A serine flanked by an aspartate and a leucine marks this site on the target, the carrier domain of a Streptomyces protein. In such domains, this serine typically bears the phosphopantetheine arm.

Target: MEQADIADAVREVVREIVPQASEVEEGVLLSSLGLDSLASVELTLRLEDRFGVVFEDDEMAFEHFESVGSIVELLSAKNLA

Starting binder, a 65-residue minibinder with two helices: LEFYKRVIRRLRRRLRELYLQFERSDDEEERREIRRLIDITFAEFQEWMMAYQRAKALARLRAAQ

The two are predicted to dock like this:
């Protein structure tokens, strides 16, 4: 899966959970758009399901999930394996 | 470091279970209680993740000496 396709898919998942974030820049903090604990759990689960991955404990560091850009970087690294 | 990872793994599993319960529930009061439990458990998860990252950084620093 190409990195541009990864970014599109991540934005789709984020849009489903945080609708006001549908056209957000990749660097914008998702917490500033209203991502709470429930939505954070949902996000990680949907990403695992959407991309067919299992996030390792090391990968659950909050800097990896703070923005769309951070999520794309994490998934791109896993996809190249 | 494995102890931290085990606690984190247990908390992740609990969060997943709570989320699924939340999604299945039709009762507004039950959903509110489950959400409260998610908030508490997520806070614990965040605390353990921070402690794990600190422990990992210290181990890396000691290995560099």
């Amino acid at each position: 899966m190409e990195q541009a396709d990864i970014a599109d898919a991540v934005r789709e998942v984020v849009r489903e959970i945080v609708p006001q974030a549908s056209e957000v820049e990749e660097g914008v903090l998702l917490s500033s758009l209203g991502l709470d604990s429930l939505a954070s759990v949902e996000l990680t689960l949907r990403l695992e399901d959407r991309f067919g991955v299992v996030f390792e404990d090391d990968e659950m560091a909050f800097e990896h999930f703070e923005s769309v850009g951070s999520i794309v970087e994490l998934l791109s690294a896993k996809n190249l394996a | 470091l494995e102890f931290y990872k085990r606690v984190i793994r247990r908390l992740r599993r609990r969060l997943r279970e709570l989320y699924l319960q939340f999604e299945r529930s039709d009762d507004e009061e039950e959903r509110r209680e489950i959400r409260r439990l998610i908030d508490i458990t997520f806070a614990e998860f965040q605390e353990w993740m921070m402690a794990y990252q600190r422990a990992k950084a210290l181990a890396r620093l000691r290995a560099a000496q």

None of these binders has been made or assayed, so every structure and binding effect is a prediction. Each candidate is compared with the template, the best design so far. Target residues are labelled as such, and all others are the binder's.

## Candidate 1

R12K/M49L alters both helices. R12 forms salt bridges with target E48 and D57, hydrogen-bonds to the target F55 backbone and rests on target M60, while M49 lies against target M60 and A61. The pair is predicted to impair binding, and the template stays. K12 loses target D57 and L49 loses target A61. Lysine's single amine probably cannot span the acids as arginine's broad guanidinium does.

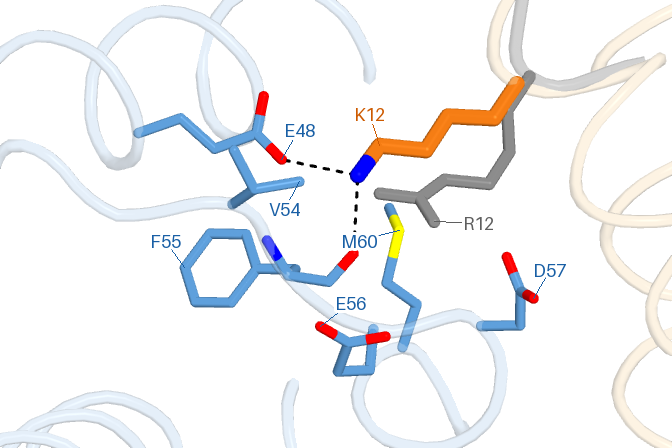
R12K near target E48, F55 and D57, with the old side chain gray, the new one orange and target residues blue. The close-ups each come from a single predicted structure, whose polar contacts are dashed; the text follows the consensus of the predictions, so the two can differ.

## Candidate 2

R12F/L15F/Q46M replaces that arginine, a leucine touching target V41 and a glutamine touching target F62. Binding is predicted to be severely impaired, and the set is dropped. No reliable pose emerges, though an uncharged ring at 12 would plausibly leave the target's acids without a partner.

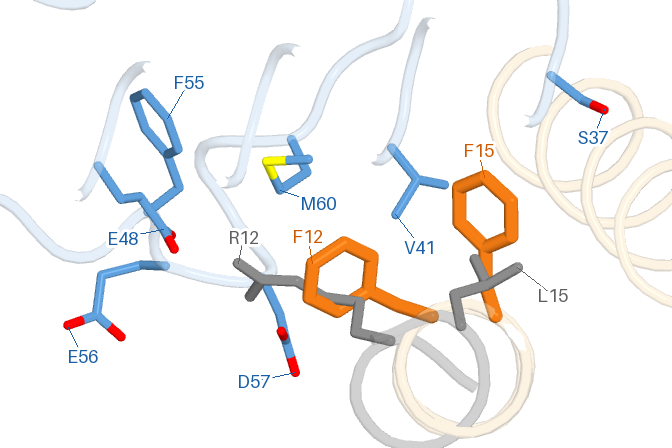
R12F and L15F with target V41, E48 and D57.

## Candidate 3

In E23K/D26S/R35H, E23 sits near the like-charged target E42, loop residue D26 has no lasting contact, and R35 pairs with target D36 while touching target L38. The trio is predicted to improve binding and becomes the template. K23 only grazes target E42, S26 stays clear, and H35 keeps target L38 without the salt bridge. Less repulsion from an acidic target may explain the gain.

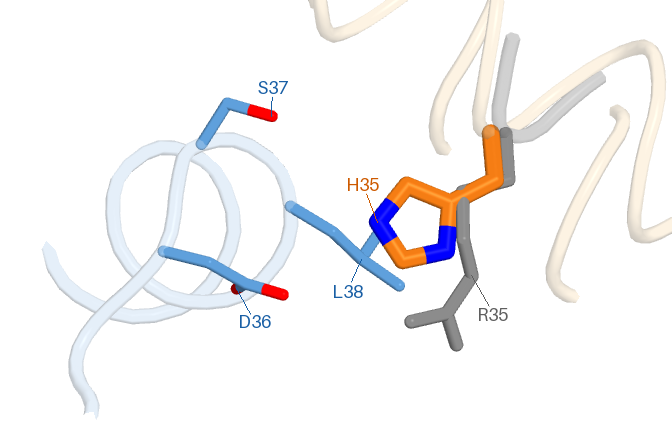
R35H beside target D36, S37 and L38.

## Candidate 4

K23I/H35M/M49F revisits K23 near target E42, H35 on target L38 and M49 on target M60 and A61. The prediction is a sharp impairment of binding, so none is kept. The complex has no dependable pose, leaving crowding by the ring at 49 as only a guess.

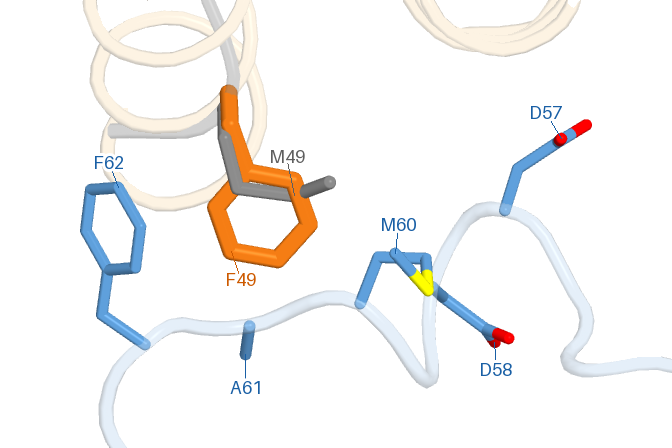
M49F with target M60, A61 and F62.

## Candidate 5

Y19L/F22Y changes two aromatics. Y19 covers target L38, V41, E42 and L45 and hydrogen-bonds to target E42, while F22 meets target L38. Together they are predicted to impair binding and are set aside. L19 loses the hydrogen bond and target L38, which Y22 still touches. Thinner coverage of that leucine may outweigh new salt bridges from R16 to target E48 and K23 to target E42.

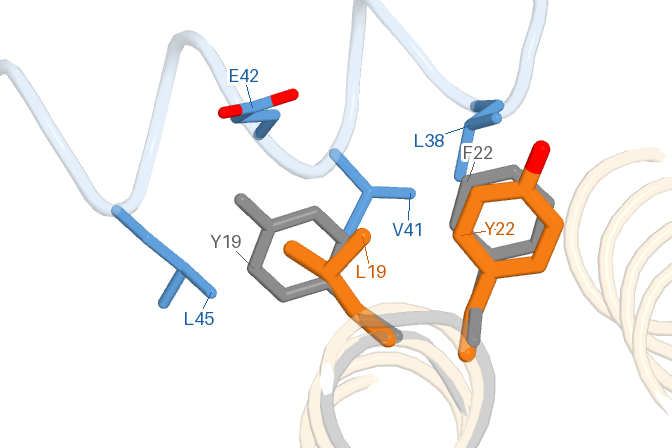
Y19L and F22Y against target L38, V41, E42 and L45.

## Candidate 6

Y19K/D39N replaces the same tyrosine and an aspartate hydrogen-bonded to the site's serine, target S37. This is predicted to impair binding greatly, and the template holds. No trustworthy pose is found, but burying lysine's charge among the target's nonpolar side chains could be costly.

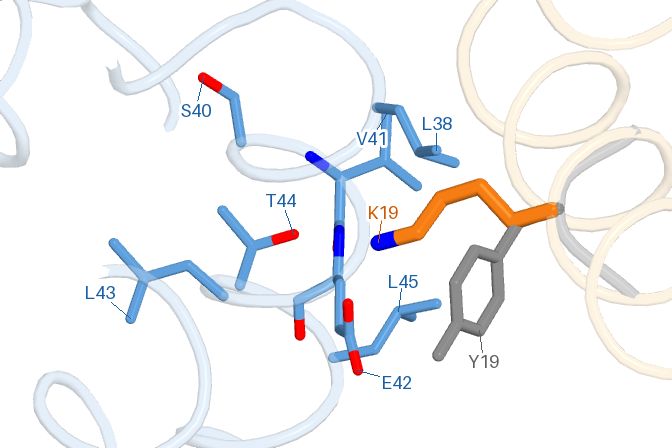
Y19K laid onto the template's pose, near target L38, V41, E42 and L45.

## Candidate 7

R12L/H35Y/Y52L exchanges the arginine between target E48 and D57, the histidine on target L38 and a tyrosine resting on target D58. A large impairment of binding is predicted, and all three are discarded. The pose is again uncertain, although leucine could make none of R12's polar bonds.

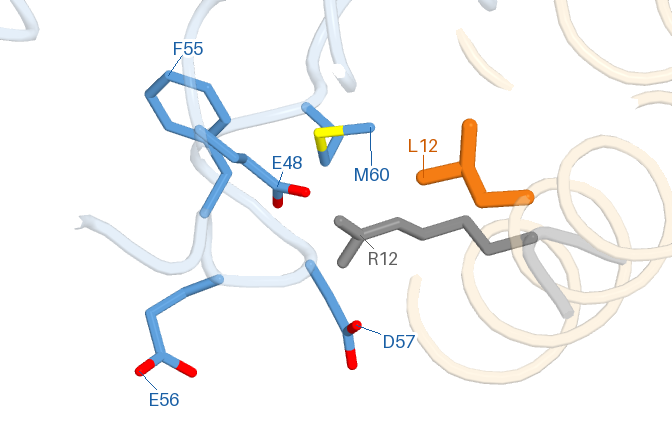
R12L with target E48, F55, D57 and M60.

## Candidate 8

E2M/F22Y/F42Y changes E2, which has no stable contact, F22 on target L38, and F42 on target S37 and S40. These substitutions are predicted to improve binding and pass into the template. M2 stays off the interface, Y22 keeps its partner, and Y42 also reaches target V41. Y52 gains a hydrogen bond to target D58, while F45 and Q46 slip off target F62. Fuller packing at 42 may help, though its share is not isolated.

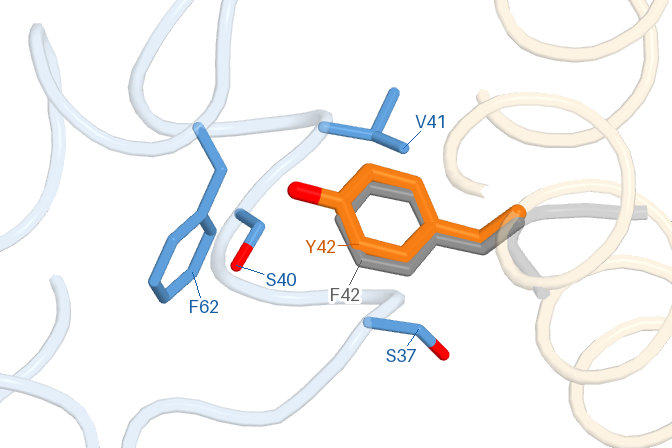
F42Y among target S37, S40, V41 and F62.

## Candidate 9

In F3M/E28T/Q53I, only Q53 touches the target, brushing its D58 and A61. The combination is predicted to impair binding and is not retained. I53 skims target A61 and E63, and Y52 loses its hydrogen bond to target D58. Such small shifts do not clearly explain the result.

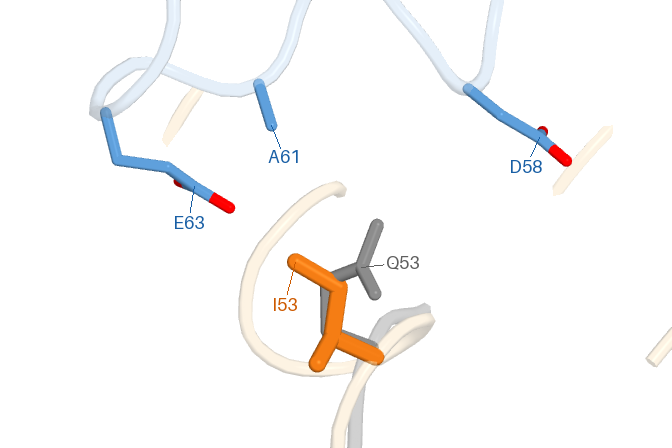
Q53I near target D58, A61 and E63.

## Candidate 10

Y19L/M49V shrinks the tyrosine spanning target L38, V41, E42 and L45 and the methionine on target M60 and A61. Binding is predicted to improve, making this the template. L19 now retains target L38, unlike in candidate 5, and V49 meets target D58 and A61. K23 pairs with target E42, and Q46 hydrogen-bonds to the target M60 backbone. The compact valine may let the second helix settle closer, and leucine's value at 19 seems to depend on context.

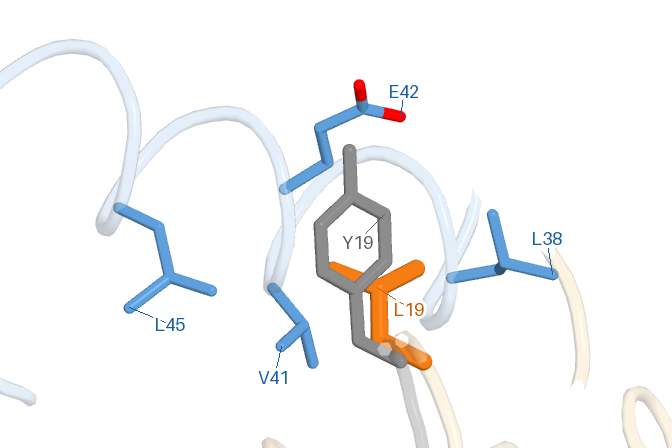
Y19L facing target L38, V41, E42 and L45.

## Candidate 11

K5R/Q53I/R60E replaces K5, which grazes target D57, Q53, now hydrogen-bonded to the target D58 backbone, and R60, which has no lasting contact. Predicted to improve binding, this set is carried forward. R5 forms a salt bridge with target D57, I53 leans on target D58, and E60 stays free. Since Q53I also appeared in candidate 9, the new salt bridge is the likelier contributor.

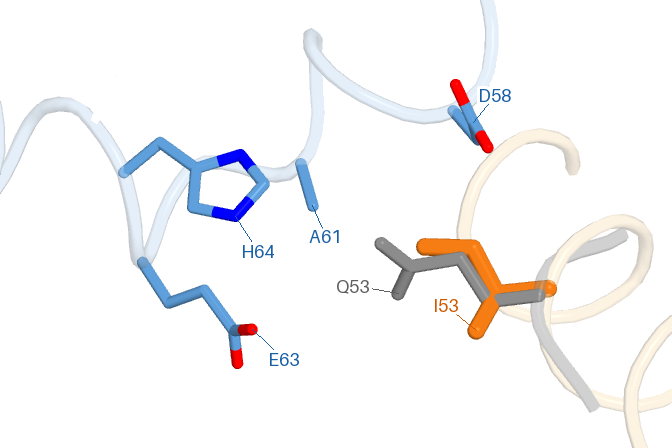
Q53I with target D58, A61, E63 and H64.

## Candidate 12

I38V/Y42R/V49H alters I38 on target S37 and L38, Y42 on target S37, S40, V41 and F62, and V49, now on target M60 and A61. It is predicted to impair binding heavily and is abandoned. V38 keeps its partners. R42 hydrogen-bonds to target S40 but loses target V41, while H49 bonds to the target D57 backbone and Q46 loses its bond to target M60. The new polar bonds probably fail to repay disturbed packing.

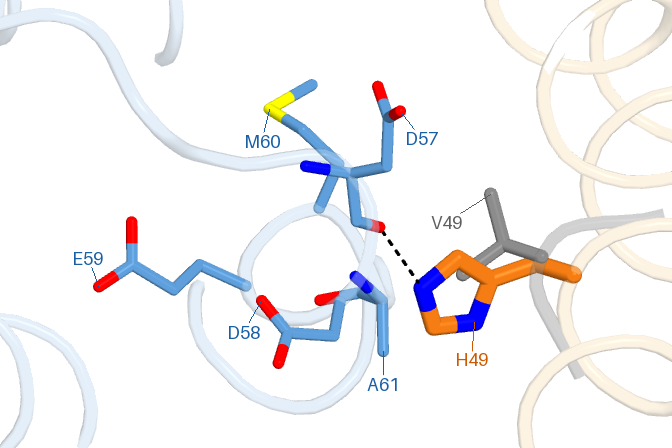
V49H beside target D57, D58, M60 and A61.

## Candidate 13

R5K/R12T/I53H changes two arginines paired with target D57 and the isoleucine on target D58. Predicted binding is strongly impaired, and the template stands. K5 loses its salt bridge and H53 moves to target E63. T12 hydrogen-bonds to target D57 but appears too short for target E48 and F55, and R16 taking over target E48 does not seem to compensate.

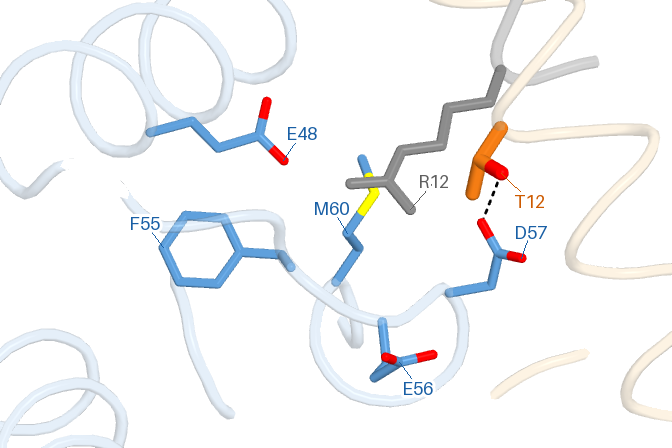
R12T with target E48, F55, D57 and M60.

## Candidate 14

R5K/I8S/V49I replaces R5 and I8, both against target D57, and V49 on target M60 and A61. The three are predicted to impair binding and are left behind. S8 adds a hydrogen bond to target D57, and I49 spreads onto target D57 and D58. However, neither K5 nor R9 forms a salt bridge with target D57, which is the likely cost.

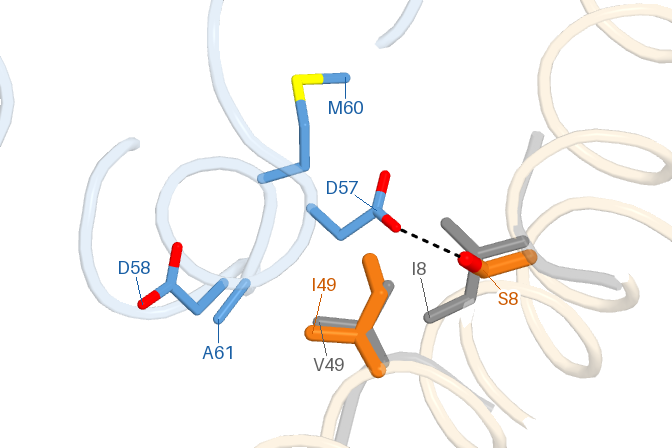
V49I and I8S around target D57, D58, M60 and A61.

## Candidate 15

R9L/I38L/Y42L puts leucine in place of R9, paired with target D57, I38 on target S37 and L38, and Y42, which spans target S37 to F62. A steep impairment of binding is predicted, so the template remains. L9 has no lasting contact, the leucine at 38 loses target S37, and L42 touches only that serine. Both the missing charge and the missing ring probably matter.

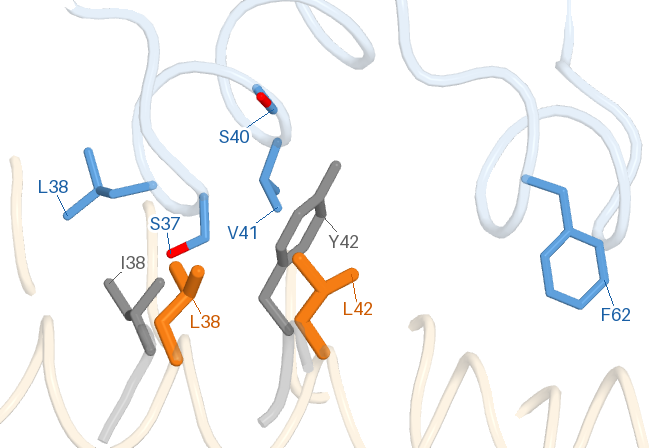
Y42L and I38L near target S37, L38, S40, V41 and F62.

## Candidate 16

F45M/V49I/I53K changes F45 on target M60, V49 on target M60 and A61, and I53 on target D58. Binding is predicted to stay about level, and the template is kept. M45 hardly reaches target M60, while I49 adds target D58 and K53 forms a salt bridge with target E63. Gains and losses may cancel.

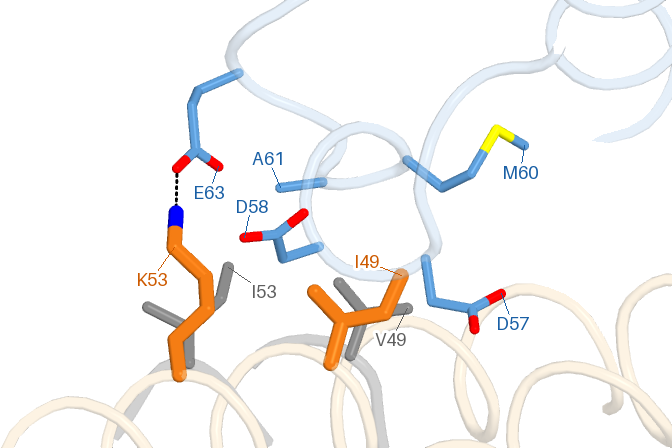
V49I and I53K with target D58, M60, A61 and E63.

## Candidate 17

R12M/L15N/Y42F alters R12 between the target's acids, L15 on target V41 and Y42 over target S37, S40, V41 and F62. This is predicted to impair binding markedly and is not adopted. N15 and F42 keep their partners, but M12 holds only target M60. Losing R12's polar network is the likeliest cause, perhaps compounded by a polar asparagine against the target's valine.

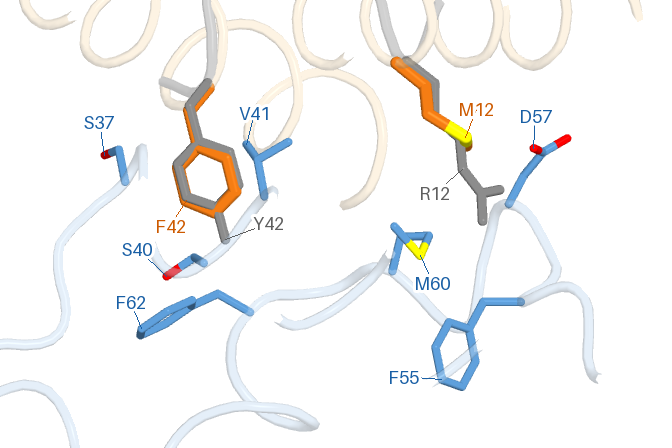
Y42F and R12M with target S37, V41, D57, M60 and F62.

## Candidate 18

R12F/V49Y/K56R replaces R12 at target E48 and D57, V49 on target M60 and A61, and K56, paired with target D58. Binding is predicted to be badly impaired, and the template is unchanged. With no credible pose, the cause is uncertain, though aromatics at 12 and 49 also accompanied earlier large losses.

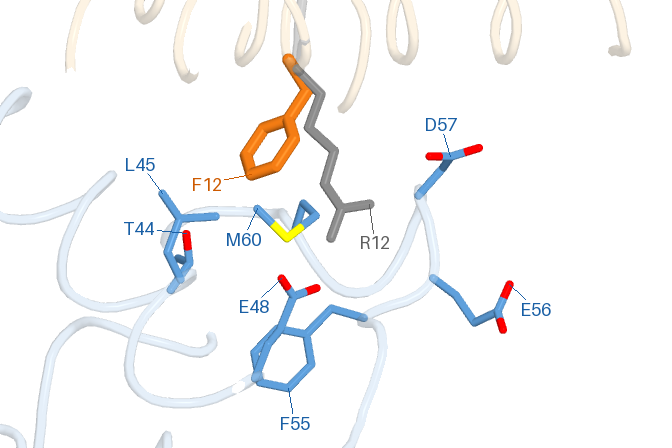
R12F laid onto the template's pose, near target E48, F55, D57 and M60.

## The resulting design

The best design is candidate 11, which also carries the substitutions of candidates 3, 8 and 10. Its interface is modelled with confidence, and it is predicted to bind far better than the start.

Final binder: LMFYRRVIRRLRRRLRELLLQYKRSSDEEERREIHRLIDITYAEFQEWVMAYIRAKALAELRAAQ

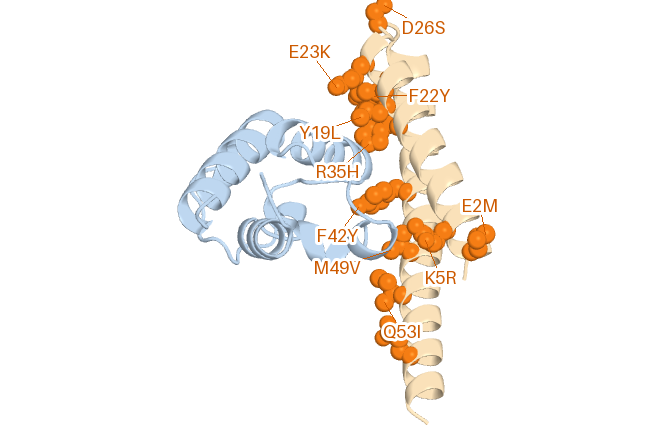
The final complex, with the target pale blue, the binder pale orange and side chains that differ from the start as orange spheres.

## What the target asks of a binder

The predictions favor arginines at 5, 9 and 12 around target D57, with R12 also reaching target E48 and the target F55 backbone. Every candidate replacing R12 fares worse, even with lysine, although none changes it alone. Lysines at 23 and 56 suit target E42 and D58.

They also favor nonpolar cover for target L38, V41 and M60, supplied by L15, L19, Y22, I38 and F45. An aromatic ring at 42, preferably tyrosine, spans target S37, S40, V41 and F62. Beside target M60 and A61, the preference is for glutamine at 46 to bond with the backbone and a compact valine at 49.

Because substitutions came in groups, the cautions are inferences. The predictions argue against an acid facing target E42, positive charge at 19 or 42, rings at 49, and trading the salt bridges to target D57 for small polar or hydrophobic side chains.